# Designing a minibinder for a Salinivibrio DUF4144 family protein

The target is a DUF4144 family protein from Salinivibrio.

Target sequence: MTTYINYPALLIWQGDDELSYAPDSASLKVLSENLITEDDVLVDSQGVCWMSQDGGQYWQPSGQTMPLGQLVAHIQAHYAQLDQCCVGKMQFKDRAAAMASLAGGKYVPSGKE

Starting binder sequence: PLSREELIALRRAYRRRYFRFQERVETRAAKGESTPEQEREDREFERELIQALAILSRLIAAA

Co-folded model of the target and the binder:
């Protein structure tokens, strides 16, 4: 019964550790337009994985749900490829908080600013 | 031949250029500064970027 995407969401580009942050549907359209392939995955705030056969015009649930731990691993890989320190210490209370860490394009480790 | 890692880095660079290009086009349109000639050049540049990104995605999938 998941017929709509729960924002924020993250785009996982096939084969790439870089993630793209989509806080709403307008942002997703800008990020995905002309760039999305059938192998790219969008993960929403409920953990639902979405794919598009039409370049991001319509998104369909893939039938997969991504646990928070797996989502955090993707975020860790994203910051590791940017040479960000302390990625193994990342902790988040839920998926939305984890995804929001990408809003500024940089993670600030917990307990230190 | 380029490694998978090198191809991914190159696609990342082109994807970032595409996002910056979109932002420039939107800013220009919002200010009412677009001309028909600029719009034609923008469409050609966009086509080239999309083609490059599509080629890179295929190469990465094959690597």
């Amino acid at each position: 019964m998941t017929t709509y995407i729960n924002y924020p969401a993250l785009l996982i580009w096939q084969g790439d550790d870089e993630l793209s942050y989509a806080p709403d549907s307008a942002s997703l359209k800008v990020l995905s337009e002309n760039l999305i392939t059938e192998d790219d995955v969008l993960v929403d705030s409920q953990g639902v994985c979405w794919m598009s056969q039409d370049g991001g015009q319509y998104w369909q649930p893939s039938g997969q749900t991504m646990p928070l731990g797996q989502l955090v691993a993707h975020i860790q890989a994203h910051y590791a490829q940017l040479d960000q320190c302390c990625v193994g210490k990342m902790q988040f209370k839920d998926r939305a908080a984890a995804m929001a860490s990408l809003a500024g394009g940089k993670y600030v480790p917990s307990g230190k600013e | 031949p380029l490694s998978r890692e090198e191809l991914i880095a190159l696609r990342r660079a082109y994807r970032r250029r595409y996002f910056r290009f979109q932002e420039r086009v939107e800013t220009r349109a919002a200010k009412g500064e677009s001309t028909p000639e600029q719009e034609r050049e923008d469409r050609e540049f966009e086509r080239e970027l999309i083609q490059a990104l599509a080629i890179l995605s295929r190469l990465i999938a094959a690597a």

All structures and binding outcomes here are predicted by computation rather than measured.

## Binder positions near target L31, N34 and L35

Should F to Y at binder position 19 be considered a predicted gain-of-binding substitution?

Yes, it is predicted to gain binding. The starting design has no reliable placement on the target, whereas Y19, in the binder's first helix, rests against target L31 and L35 and hydrogen bonds to the L31 backbone. Tyrosine adds only a hydroxyl, which probably anchors the ring on this hydrophobic patch. Y19 is carried forward in the best design so far.

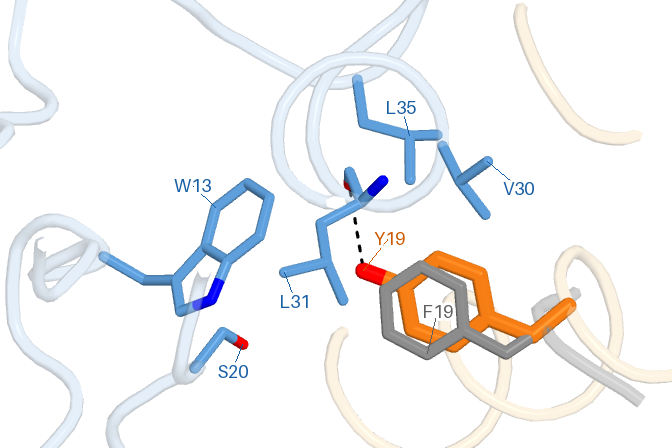
F to Y at position 19 near target L31 and L35, with the old side chain gray, the new one orange and target residues blue. Only one of the repeated predictions is pictured each time, with dashes for its possible hydrogen bonds; only those that persist from model to model count as bonds in the text.

Is the variant with E to K at position 46 predicted to bind the target more strongly?

No, it is predicted to bind more weakly than the best design so far. Binder E46, in the second helix, only grazes target N34, yet with lysine the binder cannot be placed with confidence. So faint a contact does not explain the loss. E46 stays.

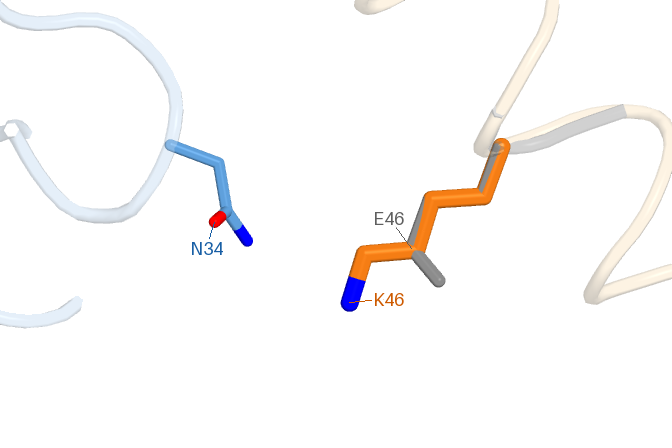
E to K at position 46, overlaid on the earlier design's pose beside target N34.

## The first helix and the target loop from Q14 to E18

With R to Q at position 11, is predicted binding stronger or weaker?

Much weaker, in the prediction. Binder R11 hydrogen bonds to the backbone of target Q14, and the glutamine variant has no dependable pose. Glutamine can also donate hydrogen bonds, but it is shorter and uncharged, so it may lack the reach or the attraction to this acidic loop. R11 is retained.

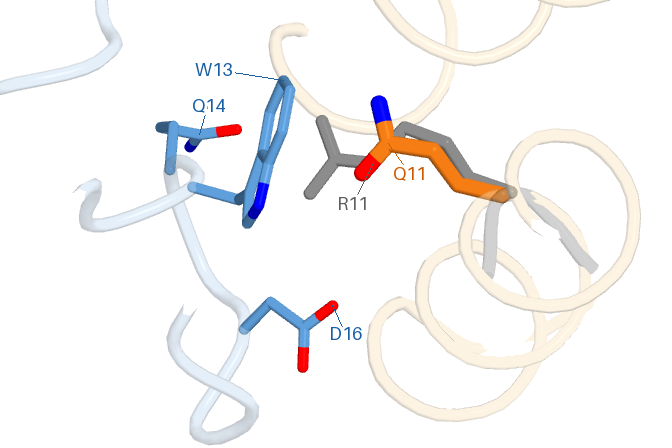
R to Q at position 11, overlaid on the earlier pose near target W13, Q14 and D16.

Should R to Y at position 16 count as a predicted gain in binding?

No, the computed effect is about neutral. Binder R16 forms a salt bridge with target E18, while tyrosine hydrogen bonds to that glutamate and lies against it. Elsewhere, binder R12 loses its packing against target D16, and binder R15 its salt bridge to target E18. The gains and losses may cancel, and the substitution is not kept.

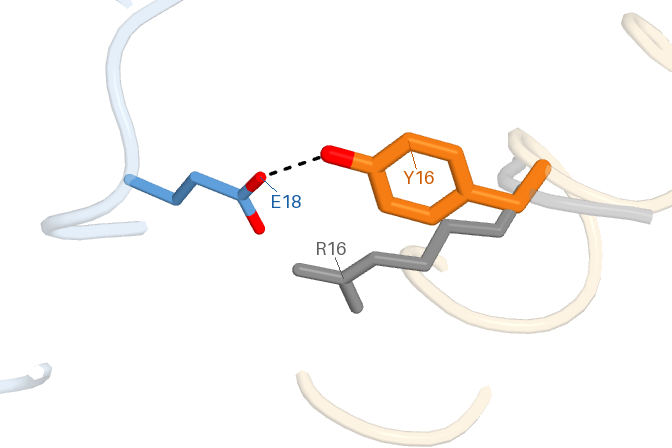
R to Y at position 16, beside target E18.

Is the variant with R to T at position 11 expected to bind more strongly?

No, it is expected to bind far more weakly. The model no longer settles on a complex in this step. Threonine is short and branched near the backbone, so it probably cannot span the distance that arginine covers to target Q14. Like glutamine, it offers polarity without charge. R11 remains.

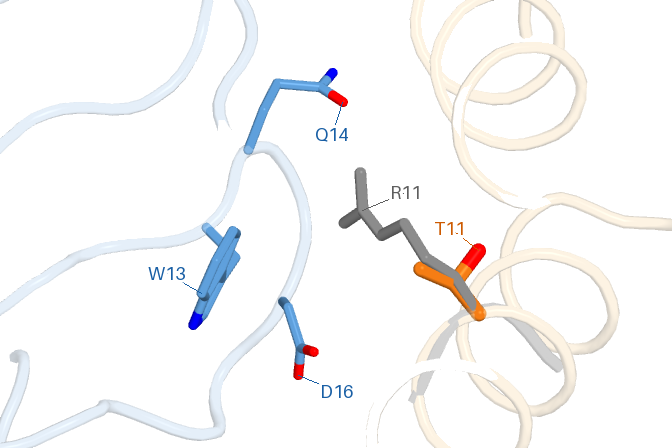
R to T at position 11, superimposed on the earlier pose with target W13, Q14 and D16.

Which word fits predicted binding after R to P at position 12: stronger or weaker?

Weaker, by a large computed margin. Binder R12 lies against target D16 and E18, forms salt bridges with them and hydrogen bonds to target Q81. With proline, no convincing arrangement emerges. Proline removes the charge and also tends to disrupt helices, so this step alone cannot separate the two effects. R12 stays.

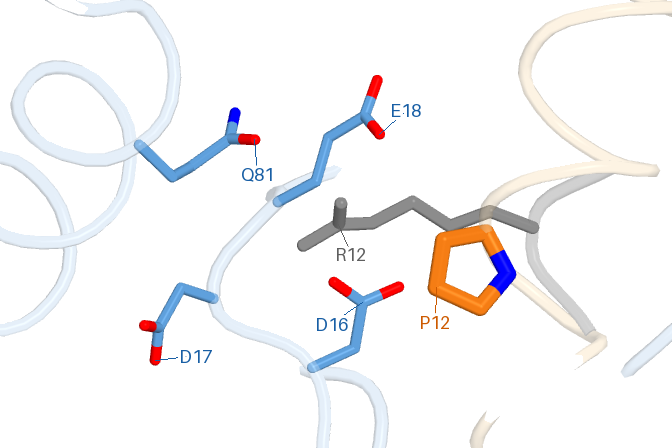
R to P at position 12, with target D16, D17, E18 and Q81.

Should R to H at position 12 be considered a predicted gain-of-binding substitution?

No, it brings a large predicted loss. Where arginine links target D16, E18 and Q81, histidine leaves the binder's placement uncertain. It fits a helix better than proline does, but is shorter than arginine and mostly uncharged at neutral pH. This suggests that the arginine side chain itself matters, and it is retained.

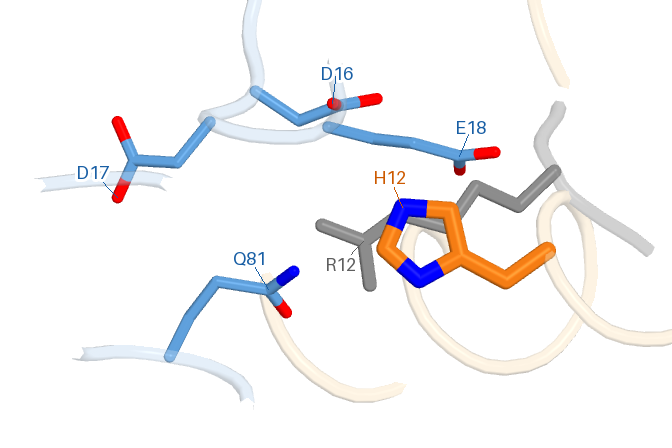
R to H at position 12, near target D16, E18 and Q81.

Is the variant with R to L at position 16 predicted to bind more strongly?

No, its predicted binding is comparable. Leucine makes no lasting contact with the target, and the salt bridges from binder R16 and R15 to target E18 disappear. Taken with the tyrosine result, this implies that these particular bridges add little. A salt bridge can appear in a model without being essential to it. The best design so far keeps R16.

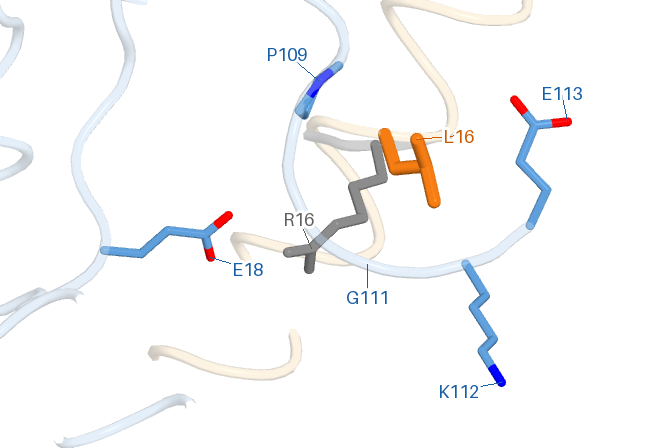
R to L at position 16, with target E18, P109, G111, K112 and E113.

After R to H at position 11, is modelled binding stronger or weaker?

Far weaker, as modelled. The variant has no trustworthy pose, so nothing can be seen to replace the hydrogen bond to the target Q14 backbone. Glutamine, threonine and histidine can all form hydrogen bonds, which suggests that arginine's length, its charge or both are also needed. R11 stays.

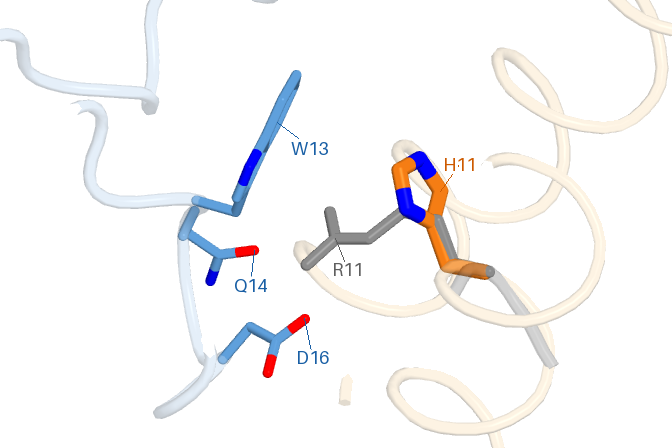
R to H at position 11, laid over the earlier pose near target W13, Q14 and D16.

## The first helix across hydrophobic and acidic surfaces

Should Y to I at position 19 count as a predicted gain in binding?

No, predicted binding falls sharply. Binder Y19 contacts target L31 and L35, while the isoleucine variant cannot be positioned reliably. Isoleucine is hydrophobic, but has neither the ring nor a hydroxyl to offer the target L31 backbone. As with the original phenylalanine, hydrophobicity alone seems insufficient. Y19 is kept.

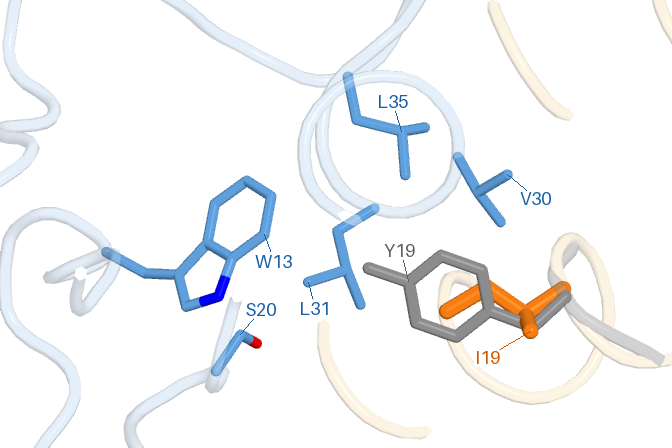
Y to I at position 19, overlaid on the earlier pose near target L31 and L35.

Is the variant with R to D at position 12 predicted to bind the target more strongly?

No, it is predicted to bind much more weakly, and no well-defined complex results. Aspartate puts a negative charge where arginine forms salt bridges with target D16 and E18. Repulsion may add to the damage, although proline and histidine suggest that losing arginine is already enough. The substitution is dropped.

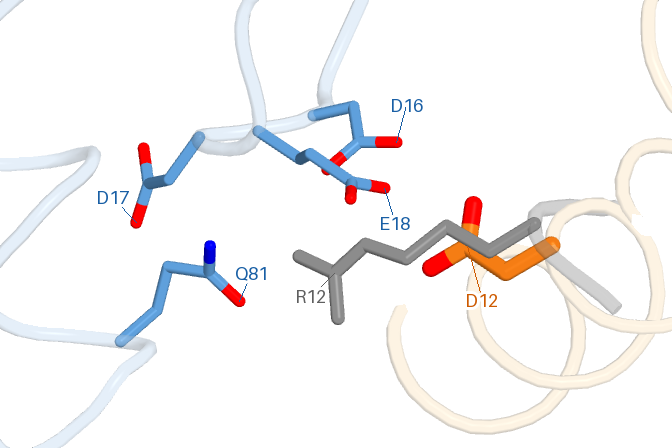
R to D at position 12, superimposed on the earlier pose with target D16, D17, E18 and Q81.

Which describes computed binding with R to G at position 12: stronger or weaker?

Much weaker, by the computation. Glycine has no side chain to reach target D16, E18 or Q81, and the binder's position becomes uncertain. It may also loosen the helix, but the simplest reading of all these replacements is that this site needs a long, positively charged side chain. R12 remains.

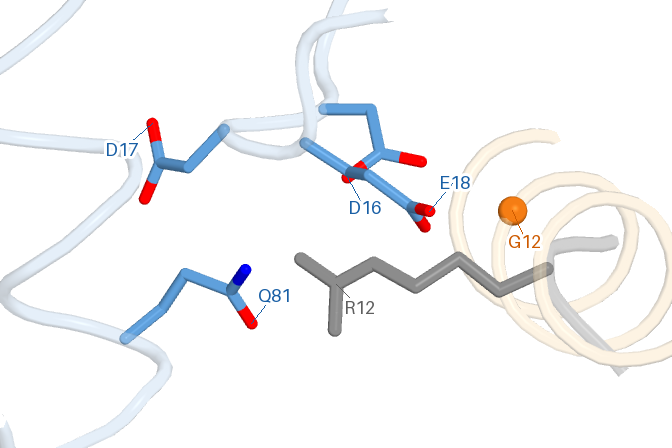
R to G at position 12, near target D16, E18 and Q81.

Should R to W at position 15 be considered a predicted gain-of-binding substitution?

No, the predicted loss is large. Binder R15 rests on target W13 and L35 while forming salt bridges with target D16 and E18. The tryptophan variant yields no credible pose. Arginine's hydrocarbon stem and charged tip seem suited to this boundary between hydrophobic and acidic surfaces, where a bulky neutral ring could meet only part of the need. R15 stays.

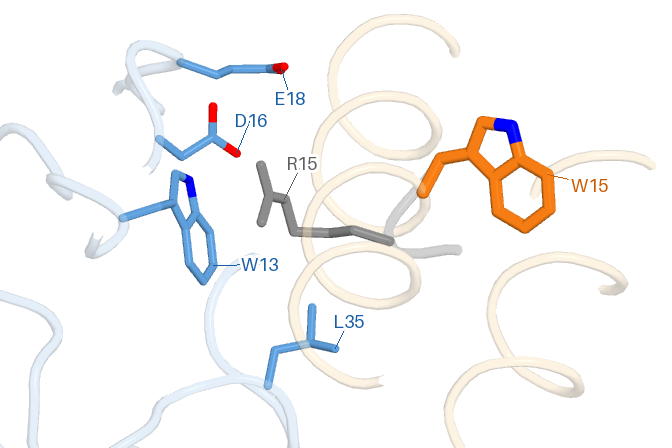
R to W at position 15, with target W13, D16, E18 and L35.

Is the variant with I to R at position 8 expected to bind more strongly?

No, it is expected to bind far more weakly. Binder I8 sits against target G15 and D16, and with arginine the model finds no reliable fit. Compact packing against the loop may matter more here than charge, so a nearby aspartate is no guarantee that arginine will help. I8 is retained.

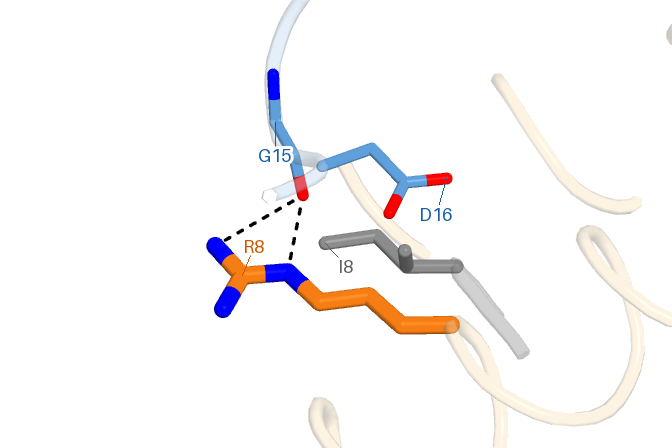
I to R at position 8, beside target G15 and D16.

## Both helices around target W13 and L35

With L to H at position 53, is predicted binding stronger or weaker?

Much stronger, in the prediction. Binder L53, in the second helix, only brushes target L35, whereas histidine packs against target W13 and L35. Its flat ring probably fits this surface better than branched leucine does. Binder R12 stops packing against target D16, apparently a smaller cost. H53 joins Y19 in the best design so far.

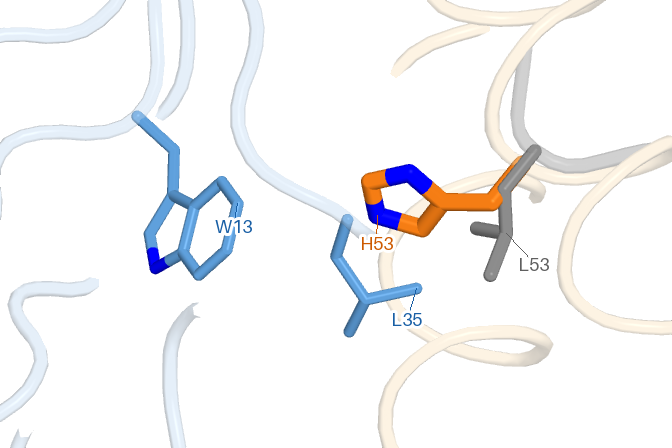
L to H at position 53, with target W13 and L35.

Should Y to V at position 19 count as a predicted gain in binding?

No, predicted binding drops far below that of the design with Y19 and H53. Valine makes only glancing contact with target L31, giving up tyrosine's backbone hydrogen bond and its packing against target L31 and L35. Alongside phenylalanine and isoleucine, this points to a need for a hydroxyl held out on a long aromatic side chain. Y19 stays.

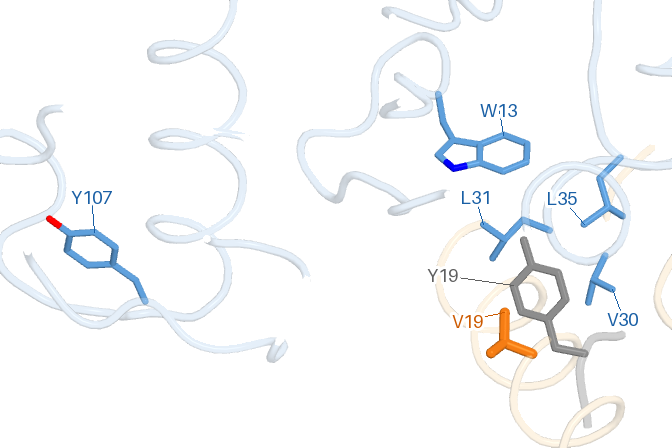
Y to V at position 19, near target W13, V30, L31 and L35.

Is the variant with R to Q at position 15 predicted to bind more strongly?

No, it is predicted to bind much more weakly. In the best design so far, R15 lies against target W13 and L35 and forms a salt bridge with target D16. Glutamine leaves the complex poorly defined. Since a slim neutral residue fares badly just as bulky tryptophan does, lost charge is a plausible common cause. R15 is kept.

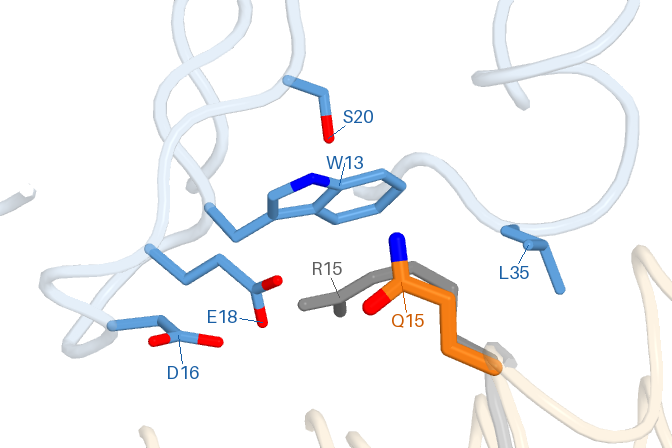
R to Q at position 15, overlaid on the earlier pose with target W13, D16, E18 and L35.

## The second helix near target Q14 and D39

Which word fits predicted binding after A to K at position 61: stronger or weaker?

Stronger, as modelled. Binder A61 scarcely reaches target Q14 and D39, while lysine lies along D39 and forms a salt bridge with it. Binder R12 also gains packing against target D16 and a hydrogen bond to target Q81. The longer, positive side chain likely helps directly and may steady the wider interface. K61 is carried forward.

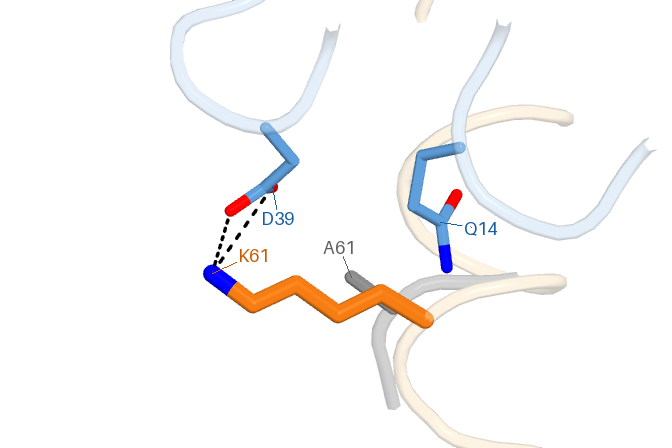
A to K at position 61, with target Q14 and D39.

## The whole interface

The best design overall combines F to Y at position 19, L to H at position 53 and A to K at position 61. It is predicted to bind far better than the starting design, and its interface is modelled with confidence.

Final binder sequence: PLSREELIALRRAYRRRYYRFQERVETRAAKGESTPEQEREDREFERELIQAHAILSRLIKAA

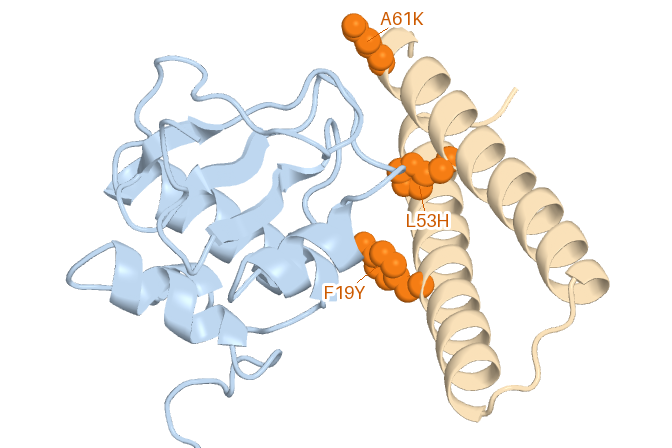
The final complex, with the target pale blue, the binder pale orange and the side chains that differ from the start as orange spheres.

Along the target's acidic loop, the predictions favor arginine at binder positions 11, 12 and 15. R11 reaches the backbone of target Q14, R12 engages target D16, E18 and Q81, and R15 spans target D16 and E18 as well as W13 and L35. Position 8 favors hydrophobic isoleucine over arginine against target D16, while position 16 accepts arginine, tyrosine or leucine about equally.

On the hydrophobic patch, the predictions favor rings: tyrosine at position 19, to cover target L31 and L35 and hydrogen bond to the L31 backbone, and histidine at position 53, against target W13 and L35. Nearby, binder Y18 contacts target N34 and L35 and binder I50 contacts target N34, though neither is tested by substitution. Position 61 favors a lysine that can reach target D39.

The predictions argue against shorter, neutral or acidic replacements for the arginines at positions 11, 12 and 15, and against purely hydrophobic side chains at position 19. They also discourage adding positive charge indiscriminately: it improves modelled binding at position 61, but weakens it at positions 8 and 46.